# Fitting a nanobody to a fungal cytochrome b5 domain

The surface this nanobody covers has two main parts: a helix bearing aromatic and charged side chains, and a neighbouring set of loops with tyrosine, leucine and serine among their residues. Together with the tip of the N-terminus, they form one face of a fungal cytochrome b5 heme-binding domain-containing protein.

Target sequence: MMEPTTKPTHPPKDDPISVDDLKQFDGSDESKPVYVAVKGDIFDVSPKREMYAPGKGYHIFAGKDGSRGLGMSSLKPEDAVSDYSTLDDKQLKVLNDWHAYYTKRYNIVGKVVQS

Starting nanobody: QVQLVESGGGLVQPGGSLRLSCAASGFTSSMSIYRHRGWFRQAPGQGLEAVAAINLGSSSTYYADSVKGRFTISRDNSKNTLYLQMNSLRAEDTAVYYCAALLFITSNLLETAEYWGQGTLVTVSS

This is the structural model for those sequences.
């Protein structure tokens, strides 16, 4: 049985964070946390910064809501967008399983809002 | 519970062939994010090295440069089984071989490998 290596340290927060403000948390500034948004919930993935920093395999999700790409199991930059309305039922299941995966491992620090 | 069980290891002469199998069980419907399978190896005194990986849907593959042209990864989704056909074996291929379930195929496959088998020993010796 696989257990997560990290766990949330506080209950979910719902602070609004705009799409533009979210971009600051893409791992490029080591003095800031790294955020990934999934289905509009913003996860603090800083405990795994080495996977999300510039040049790393998951960087395309850093500082944005790339939910479509997660549902598609895609690392293509053009798929890392928030509009997941194009996903079929199987892909939406994958996205929901990703959301559950993140929820078990990382703090939710806010919600993405359009400014 | 998730299990990955390797088999097919053994002693073989240089130039010989072996086929490894990895039987997967216990992946539930909530584990749909593990879209990839991979083979890794660890030679005595060495770290883990990624050998090959495959996407369970598209069958896109990855191979380490050291094994290209000699090893072939494949899968049979109906049997939940992953294979590694190893041809033209060399002493340097001696290692414990592990299969793993991966989230993505990235430049560092170890980052995304979260479920592991217990390994099967391959010894290539004259």
């Amino acid at each position: 049985m696989m257990e997560p290596t990290t766990k949330p340290t506080h209950p979910p927060k719902d602070d609004p964070i705009s799409v533009d403000d979210l971009k600051q948390f893409d791992g490029s500034d080591e003095s800031k946390p790294v955020y990934v948004a999934v289905k509009g919930d913003i996860f603090d993935v800083s405990p795994k910064r080495e996977m999300y920093a510039p040049g790393k395999g998951y960087h395309i999700f850093a500082g944005k809501d790339g939910s479509r790409g997660l549902g598609m199991s895609s690392l293509k930059p053009e798929d890392a967008v928030s509009d997941y309305s194009t996903l079929d039922d199987k892909q939406l299941k994958v996205l929901n399983d990703w959301h559950a995966y993140y929820t078990k491992r990382y703090n939710i620090v806010g919600k993405v809002v359009q400014s | 519970q998730v299990q990955l069980v390797e088999s097919g290891g053994g002693l073989v002469q240089p130039g010989g062939s072996l086929r490894l199998s990895c039987a997967a069980s216990g992946f539930t419907s909530s584990m749909s994010i593990y879209r990839h399978r991979g083979w890794f190896r660890q030679a005595p005194g060495q770290g883990l090295e990624a050998v090959a990986a495959i996407n369970l849907g598209s069958s896109s593959t990855y191979y380490a440069d050291s094994v290209k042209g000699r090893f072939t990864i494949s899968r049979d989704n109906s049997k939940n089984t992953l294979y590694l056909q190893m041809n033209s074996l060399r002493a340097e291929d001696t290692a414990v071989y592990y299969c793993a379930a991966l989230l993505f195929i990235t430049s560092n496959l170890l980052e995304t490998a979260e479920y592991w088998g217990q390994g099967t020993l391959v010894t290539v010796s004259s």

Every structure here, and every verdict of stronger, weaker or unchanged binding, comes from computation rather than measurement. Residues are numbered sequentially along each chain, not by an antibody scheme. Each step mutates the baseline, the best design so far, and is compared with it.

## 1. Leu103Phe

Q: What happens when Leu103Phe puts an aromatic ring into the binder's third binding loop, CDR3?

A: The result is a predicted loss. Leucine rests against target Trp98. Phenylalanine keeps that contact and reaches target Tyr101, but binder Thr106 parts from target Gly57. The ring may fit only by shifting the loop, and Leu103 stays.

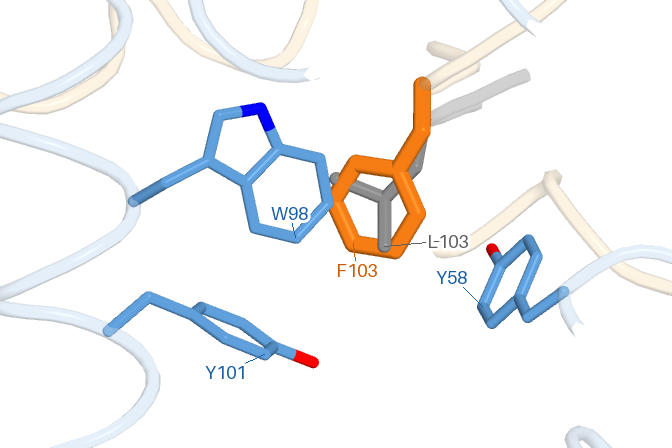
Leu103Phe, with the old side chain in gray, the new one in orange, and target Tyr58, Trp98 and Tyr101 in blue. Here and below, any dashes link polar atoms that lie close in one sampled model; the text follows the consensus of the predictions, so the two can differ.

## 2. Thr112Glu

Q: How does the binder fare with Thr112Glu, a longer, acidic side chain further along CDR3?

A: It makes a predicted gain. Threonine only lies against target Tyr58, whereas glutamate also forms a hydrogen bond with it. A carboxylate is a good acceptor for a tyrosine hydroxyl, which plausibly explains the benefit. Elsewhere, binder Phe104 picks up target Ser74, while binder Glu111 comes near the like charge of target Glu50. Glu112 enters the baseline.

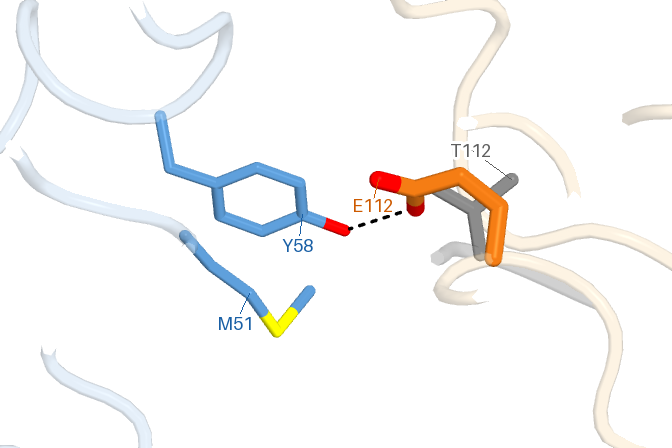
Thr112Glu beside target Met51 and Tyr58.

## 3. Phe104Tyr

Q: Phe104Tyr adds a hydroxyl to a ring in CDR3. What follows?

A: A large predicted loss follows. Phenylalanine sits among target Tyr58, Leu70, Ser73, Ser74, Leu75 and Trp98, and tyrosine gives up Leu70 and Ser74. This largely nonpolar pocket probably accommodates a hydroxyl poorly. Binder Thr106 also leaves target Tyr58, and binder Glu114 leaves target Tyr101. New salt bridges, from binder Glu111 and Glu114 to target Lys48 and Arg105 respectively, do not compensate. Phe104 remains.

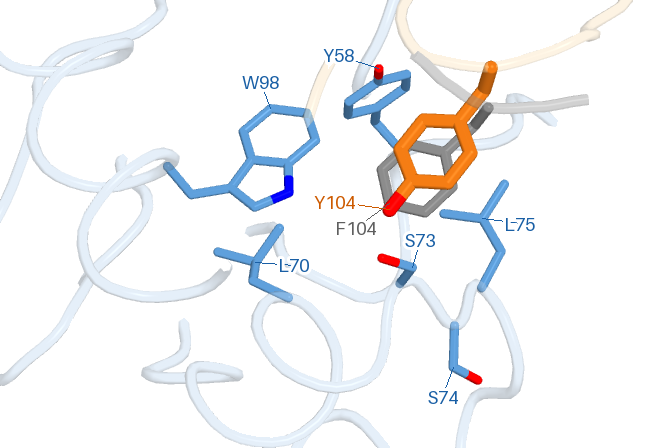
Phe104Tyr among target Tyr58, Leu70, Ser73, Ser74, Leu75 and Trp98.

## 4. Gly57Asp and Ser107Glu

Q: What comes of adding two acids to the binder, Gly57Asp in CDR2 and Ser107Glu in CDR3?

A: Together they bring a predicted gain, and both are carried forward. Binder position 57 has no lasting contact before or after. Ser107 has none either, but Glu107 lies along target Lys56 and hydrogen-bonds to the backbone of target Gly57. Binder Glu111 and Glu114 also gain salt bridges to target Lys48 and Arg105. The contacts point toward Glu107, although this step cannot separate the two mutations.

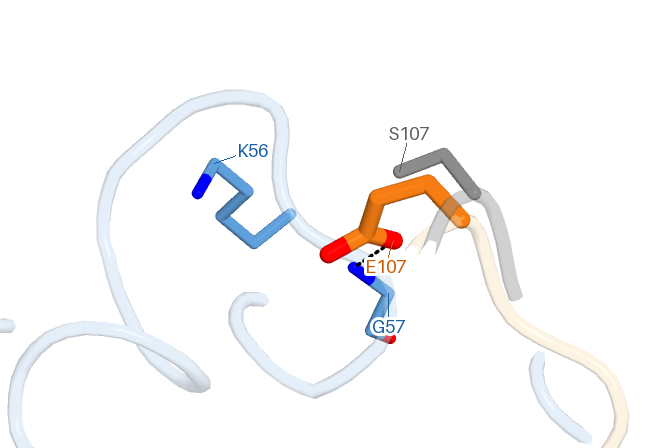
Ser107Glu with target Lys56 and Gly57.

## 5. Ser29Pro and Glu107Val

Q: Where do Ser29Pro in CDR1 and Glu107Val in CDR3 take the design?

A: They lead to a predicted loss, so neither is kept. Proline preserves the backbone hydrogen bond that serine makes to target Lys93. Valine, short and nonpolar, loses glutamate's hold on target Lys56 and Gly57. That seems the likelier cause, though proline's stiffer backbone could contribute.

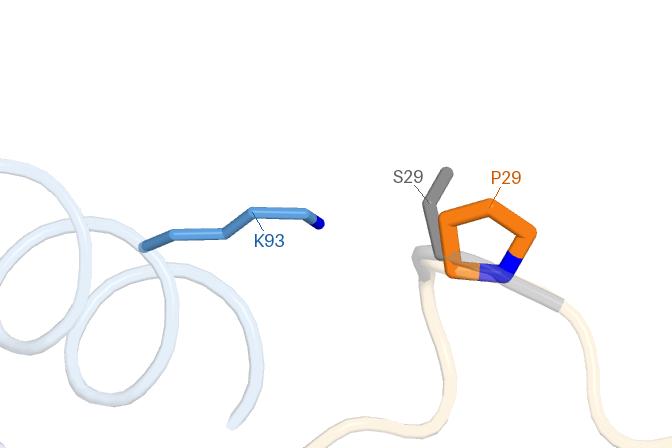
Ser29Pro next to target Lys93.

## 6. Glu114Arg

Q: What does reversing a CDR3 charge with Glu114Arg do?

A: Predicted binding stays about the same. Glutamate touches target Tyr101, hydrogen-bonds to it and forms a salt bridge with target Arg105. Arginine retains only a hydrogen bond to Tyr101, which suggests that the salt bridge is worth little here. The baseline keeps Glu114.

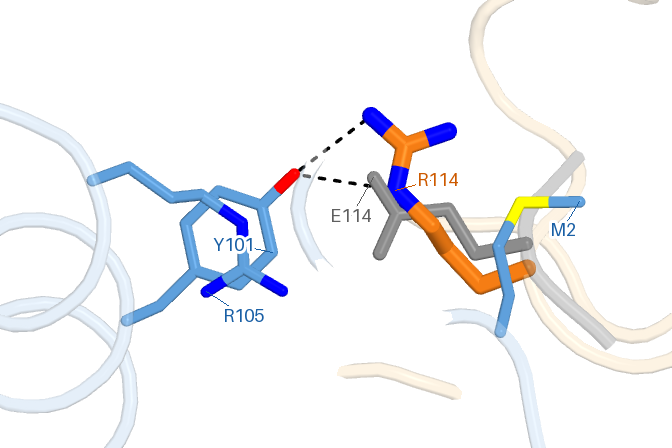
Glu114Arg with target Met2, Tyr101 and Arg105.

## 7. Tyr115Ile

Q: Tyr115Ile trades a ring for a branched side chain at the end of CDR3. What is the effect?

A: Neither a gain nor a loss is predicted. Tyrosine leans on target Met2, while isoleucine finds no regular partner. Binder Val2 and Met31 now meet target Met1, so either these contacts compensate or the target's N-terminus contributes little. Tyr115 is retained.

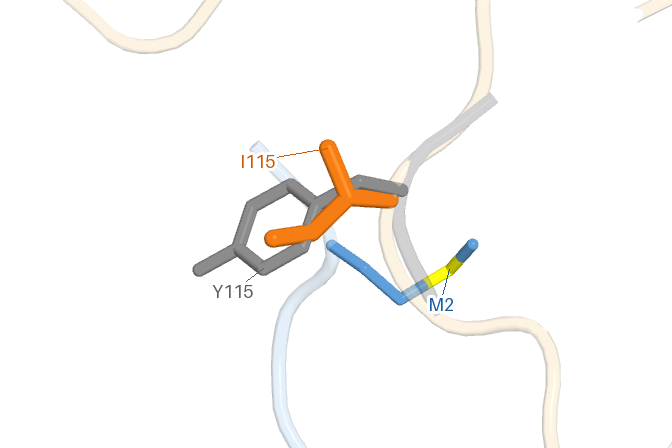
Tyr115Ile near target Met2.

## 8. Glu114Trp

Q: And if Glu114Trp places the largest side chain in CDR3?

A: The prediction is essentially level. Tryptophan gives up the hydrogen bond to target Tyr101 and the salt bridge to Arg105. It lies against target Met2, Glu3, Pro4 and Tyr101, with a hydrogen bond between its backbone and that of Met2, while binder Tyr115 loses Met2. Broader contact need not mean stronger predicted binding, and the baseline stands.

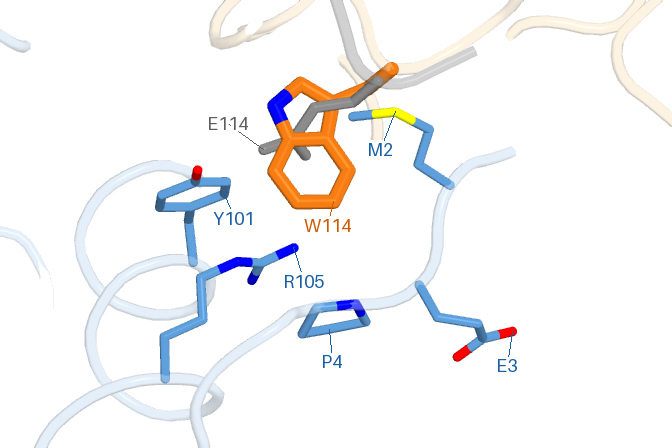
Glu114Trp alongside target Met2, Glu3, Pro4, Tyr101 and Arg105.

## 9. Ile33Thr

Q: How does the design respond to Ile33Thr, a smaller, more polar residue in CDR1?

A: It suffers a large predicted loss. Isoleucine spans Asp97, Trp98 and Tyr101 on the target helix, and threonine no longer reaches Tyr101. This aromatic patch probably needs the fuller nonpolar cover. A new contact between binder Phe104 and target Phe61 does not make up the difference, so Ile33 stays.

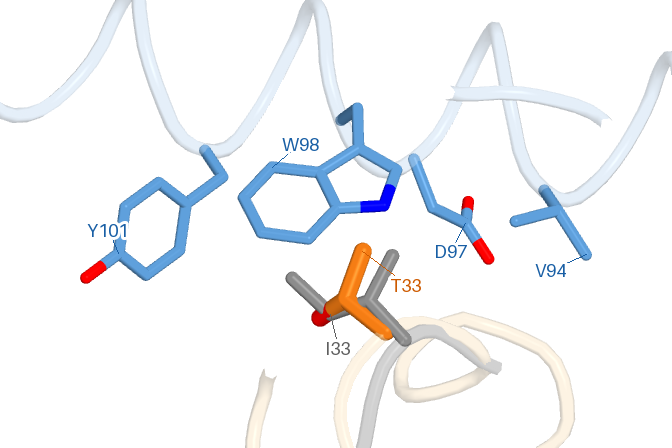
Ile33Thr facing target Val94, Asp97, Trp98 and Tyr101.

## 10. Ser30His

Q: What about Ser30His, which brings an imidazole ring into CDR1?

A: Predicted binding hardly moves. Serine and histidine both only graze target Lys93 and Asp97, as might be expected at the rim of an interface. The mutation is not adopted.

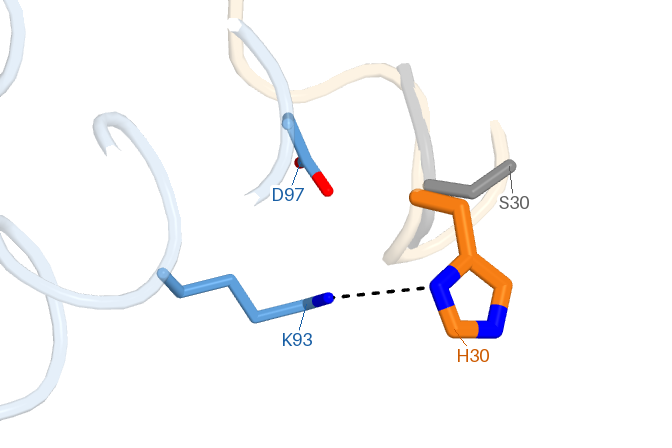
Ser30His near target Lys93 and Asp97.

## 11. Glu112Arg

Q: Glu112Arg turns a CDR3 acid into a base. How does that play out?

A: The predicted loss is large. Glutamate sits against target Tyr58 and hydrogen-bonds to it, whereas arginine merely brushes target Gly57, Tyr58 and Leu75. Binder Thr106 moves from Tyr58 to Leu75, binder Leu103 loses target Tyr101, and binder Phe104 loses target Leu70. Glu112 may therefore help seat the whole loop, and it remains in the baseline.

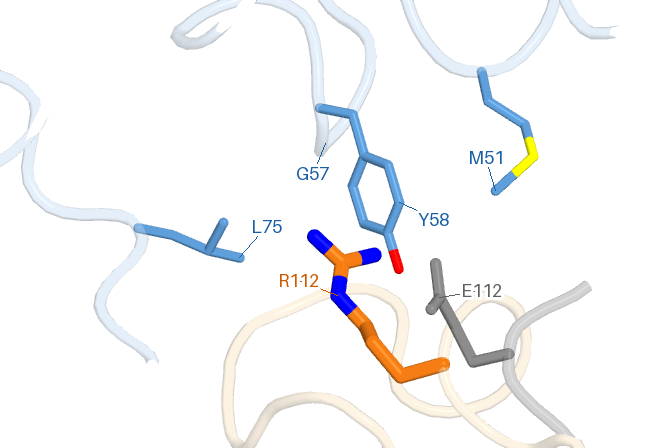
Glu112Arg with target Met51, Gly57, Tyr58 and Leu75.

## 12. Phe104Val

Q: What happens when Phe104Val makes this CDR3 residue smaller but keeps it nonpolar?

A: A large loss is predicted, and Phe104 is kept. In the baseline, the ring contacts target Tyr58, Leu70, Ser73, Leu75 and Trp98. The valine variant cannot be placed on the target reliably, so its contacts are unknown. A reasonable inference is that valine is too small to fill the pocket.

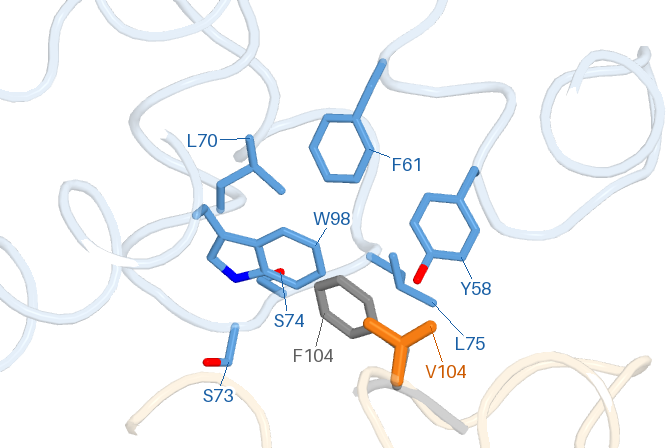
Phe104Val with target Tyr58, Phe61, Leu70, Ser73, Ser74, Leu75 and Trp98.

## 13. Ser60Glu

Q: What does Ser60Glu, an added negative charge in CDR2, do for the binder?

A: It leaves predicted binding much as it was. Neither serine nor glutamate engages the target consistently, so the charge probably faces solvent. The baseline is unchanged.

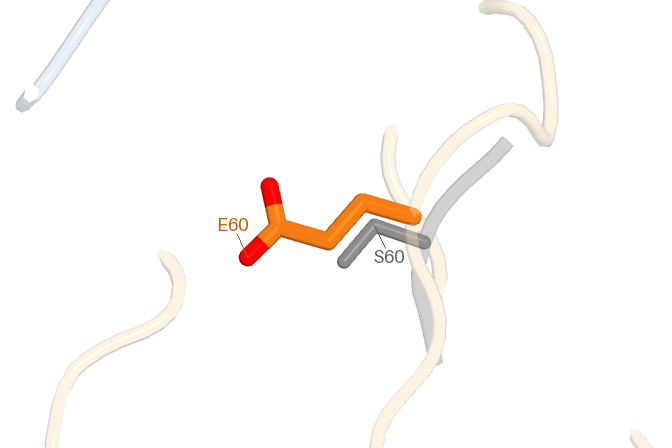
Ser60Glu, with no target residue close enough to be drawn.

## 14. Glu107Ala and Tyr115Arg

Q: How do Glu107Ala and Tyr115Arg, both in CDR3, fare as a pair?

A: They produce a large predicted loss and are set aside. Alanine loses glutamate's contacts with target Lys56 and Gly57, and arginine only skims target Met2, where tyrosine rests. Binder Phe104 and Thr106 also lose target Leu70 and Tyr58, although binder Arg35 gains target Ser73. As in step 5, removing Glu107 accompanies a loss, but Arg115 may share the responsibility.

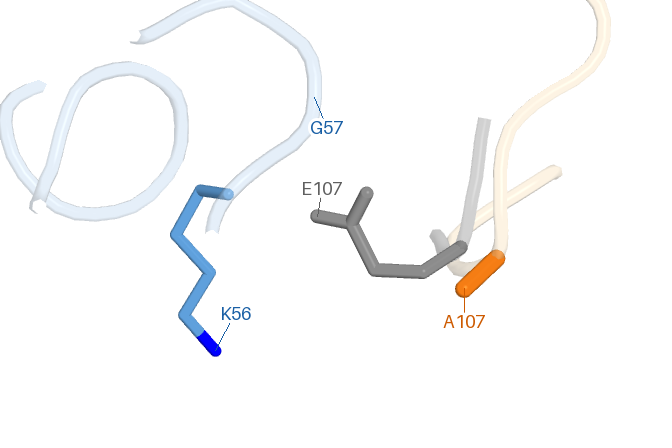
Glu107Ala beside target Lys56 and Gly57.

## 15. Leu56Tyr

Q: Leu56Tyr gives the binder's CDR2 an aromatic side chain. What is the outcome?

A: This is a predicted gain, and Tyr56 joins the baseline. Leucine has no persistent contact, while the longer tyrosine reaches target Ser73. Binder Phe104 gains target Phe61 as binder Glu111 lets go of target Met51. Tyrosine may help by covering the edge of the pocket that holds Phe104.

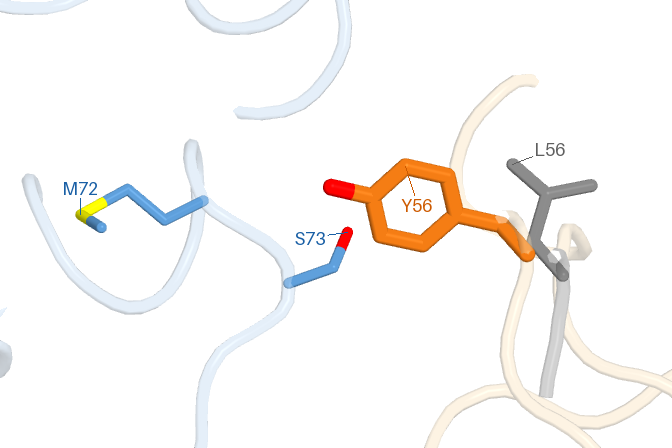
Leu56Tyr next to target Met72 and Ser73.

## 16. Tyr56Gln and Tyr115Trp

Q: What results from combining Tyr56Gln in CDR2 with Tyr115Trp in CDR3?

A: The pair gives a predicted loss, and neither mutation is kept. Glutamine loses tyrosine's contact with target Ser73, and the hydrogen bond from binder Arg35 to that serine disappears too. Trp115 touches target Met2 just as tyrosine does. Position 56 is thus the likelier cause, though it is not tested alone here.

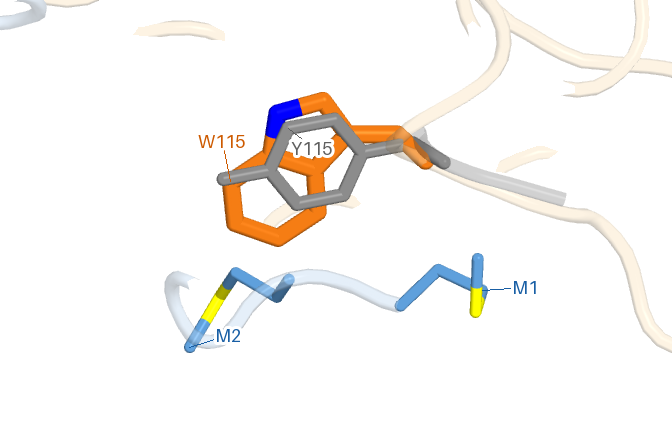
Tyr115Trp with target Met1 and Met2.

## The final design and what the target wants

The best design is the baseline from step 15, carrying Leu56Tyr, Gly57Asp, Ser107Glu and Thr112Glu. It shows a large predicted gain over the start, and its interface is modelled with confidence.

Final nanobody: QVQLVESGGGLVQPGGSLRLSCAASGFTSSMSIYRHRGWFRQAPGQGLEAVAAINYDSSSTYYADSVKGRFTISRDNSKNTLYLQMNSLRAEDTAVYYCAALLFITENLLEEAEYWGQGTLVTVSS

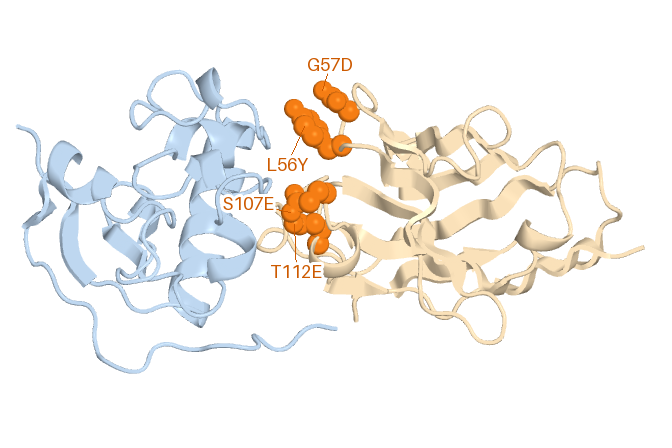
The whole final complex, with the target in pale blue, the binder in pale orange and the side chains that differ from the start as orange spheres.

The predictions favor a closely fitted nonpolar centre. Binder position 104 wants phenylalanine in the pocket lined by target Tyr58, Phe61, Leu70, Leu75 and Trp98. Binder Ile33 and Leu103 supply aliphatic cover for target Trp98 and Tyr101.

Around that centre, they favor side chains long enough to reach the target's loops: glutamate at binder position 112 to hydrogen-bond with target Tyr58, and tyrosine at 56 to meet target Ser73. Glutamate at 107, against target Lys56 and Gly57, probably helps too, though it only ever changes alongside another mutation. Binder positions 30, 60, 114 and 115 tolerate the single mutations tried, without predicted benefit.

The changes to avoid, according to the predictions, are a hydroxyl or a small side chain at binder position 104, a smaller polar residue at 33, a bulkier ring at 103 and a positive charge at 112.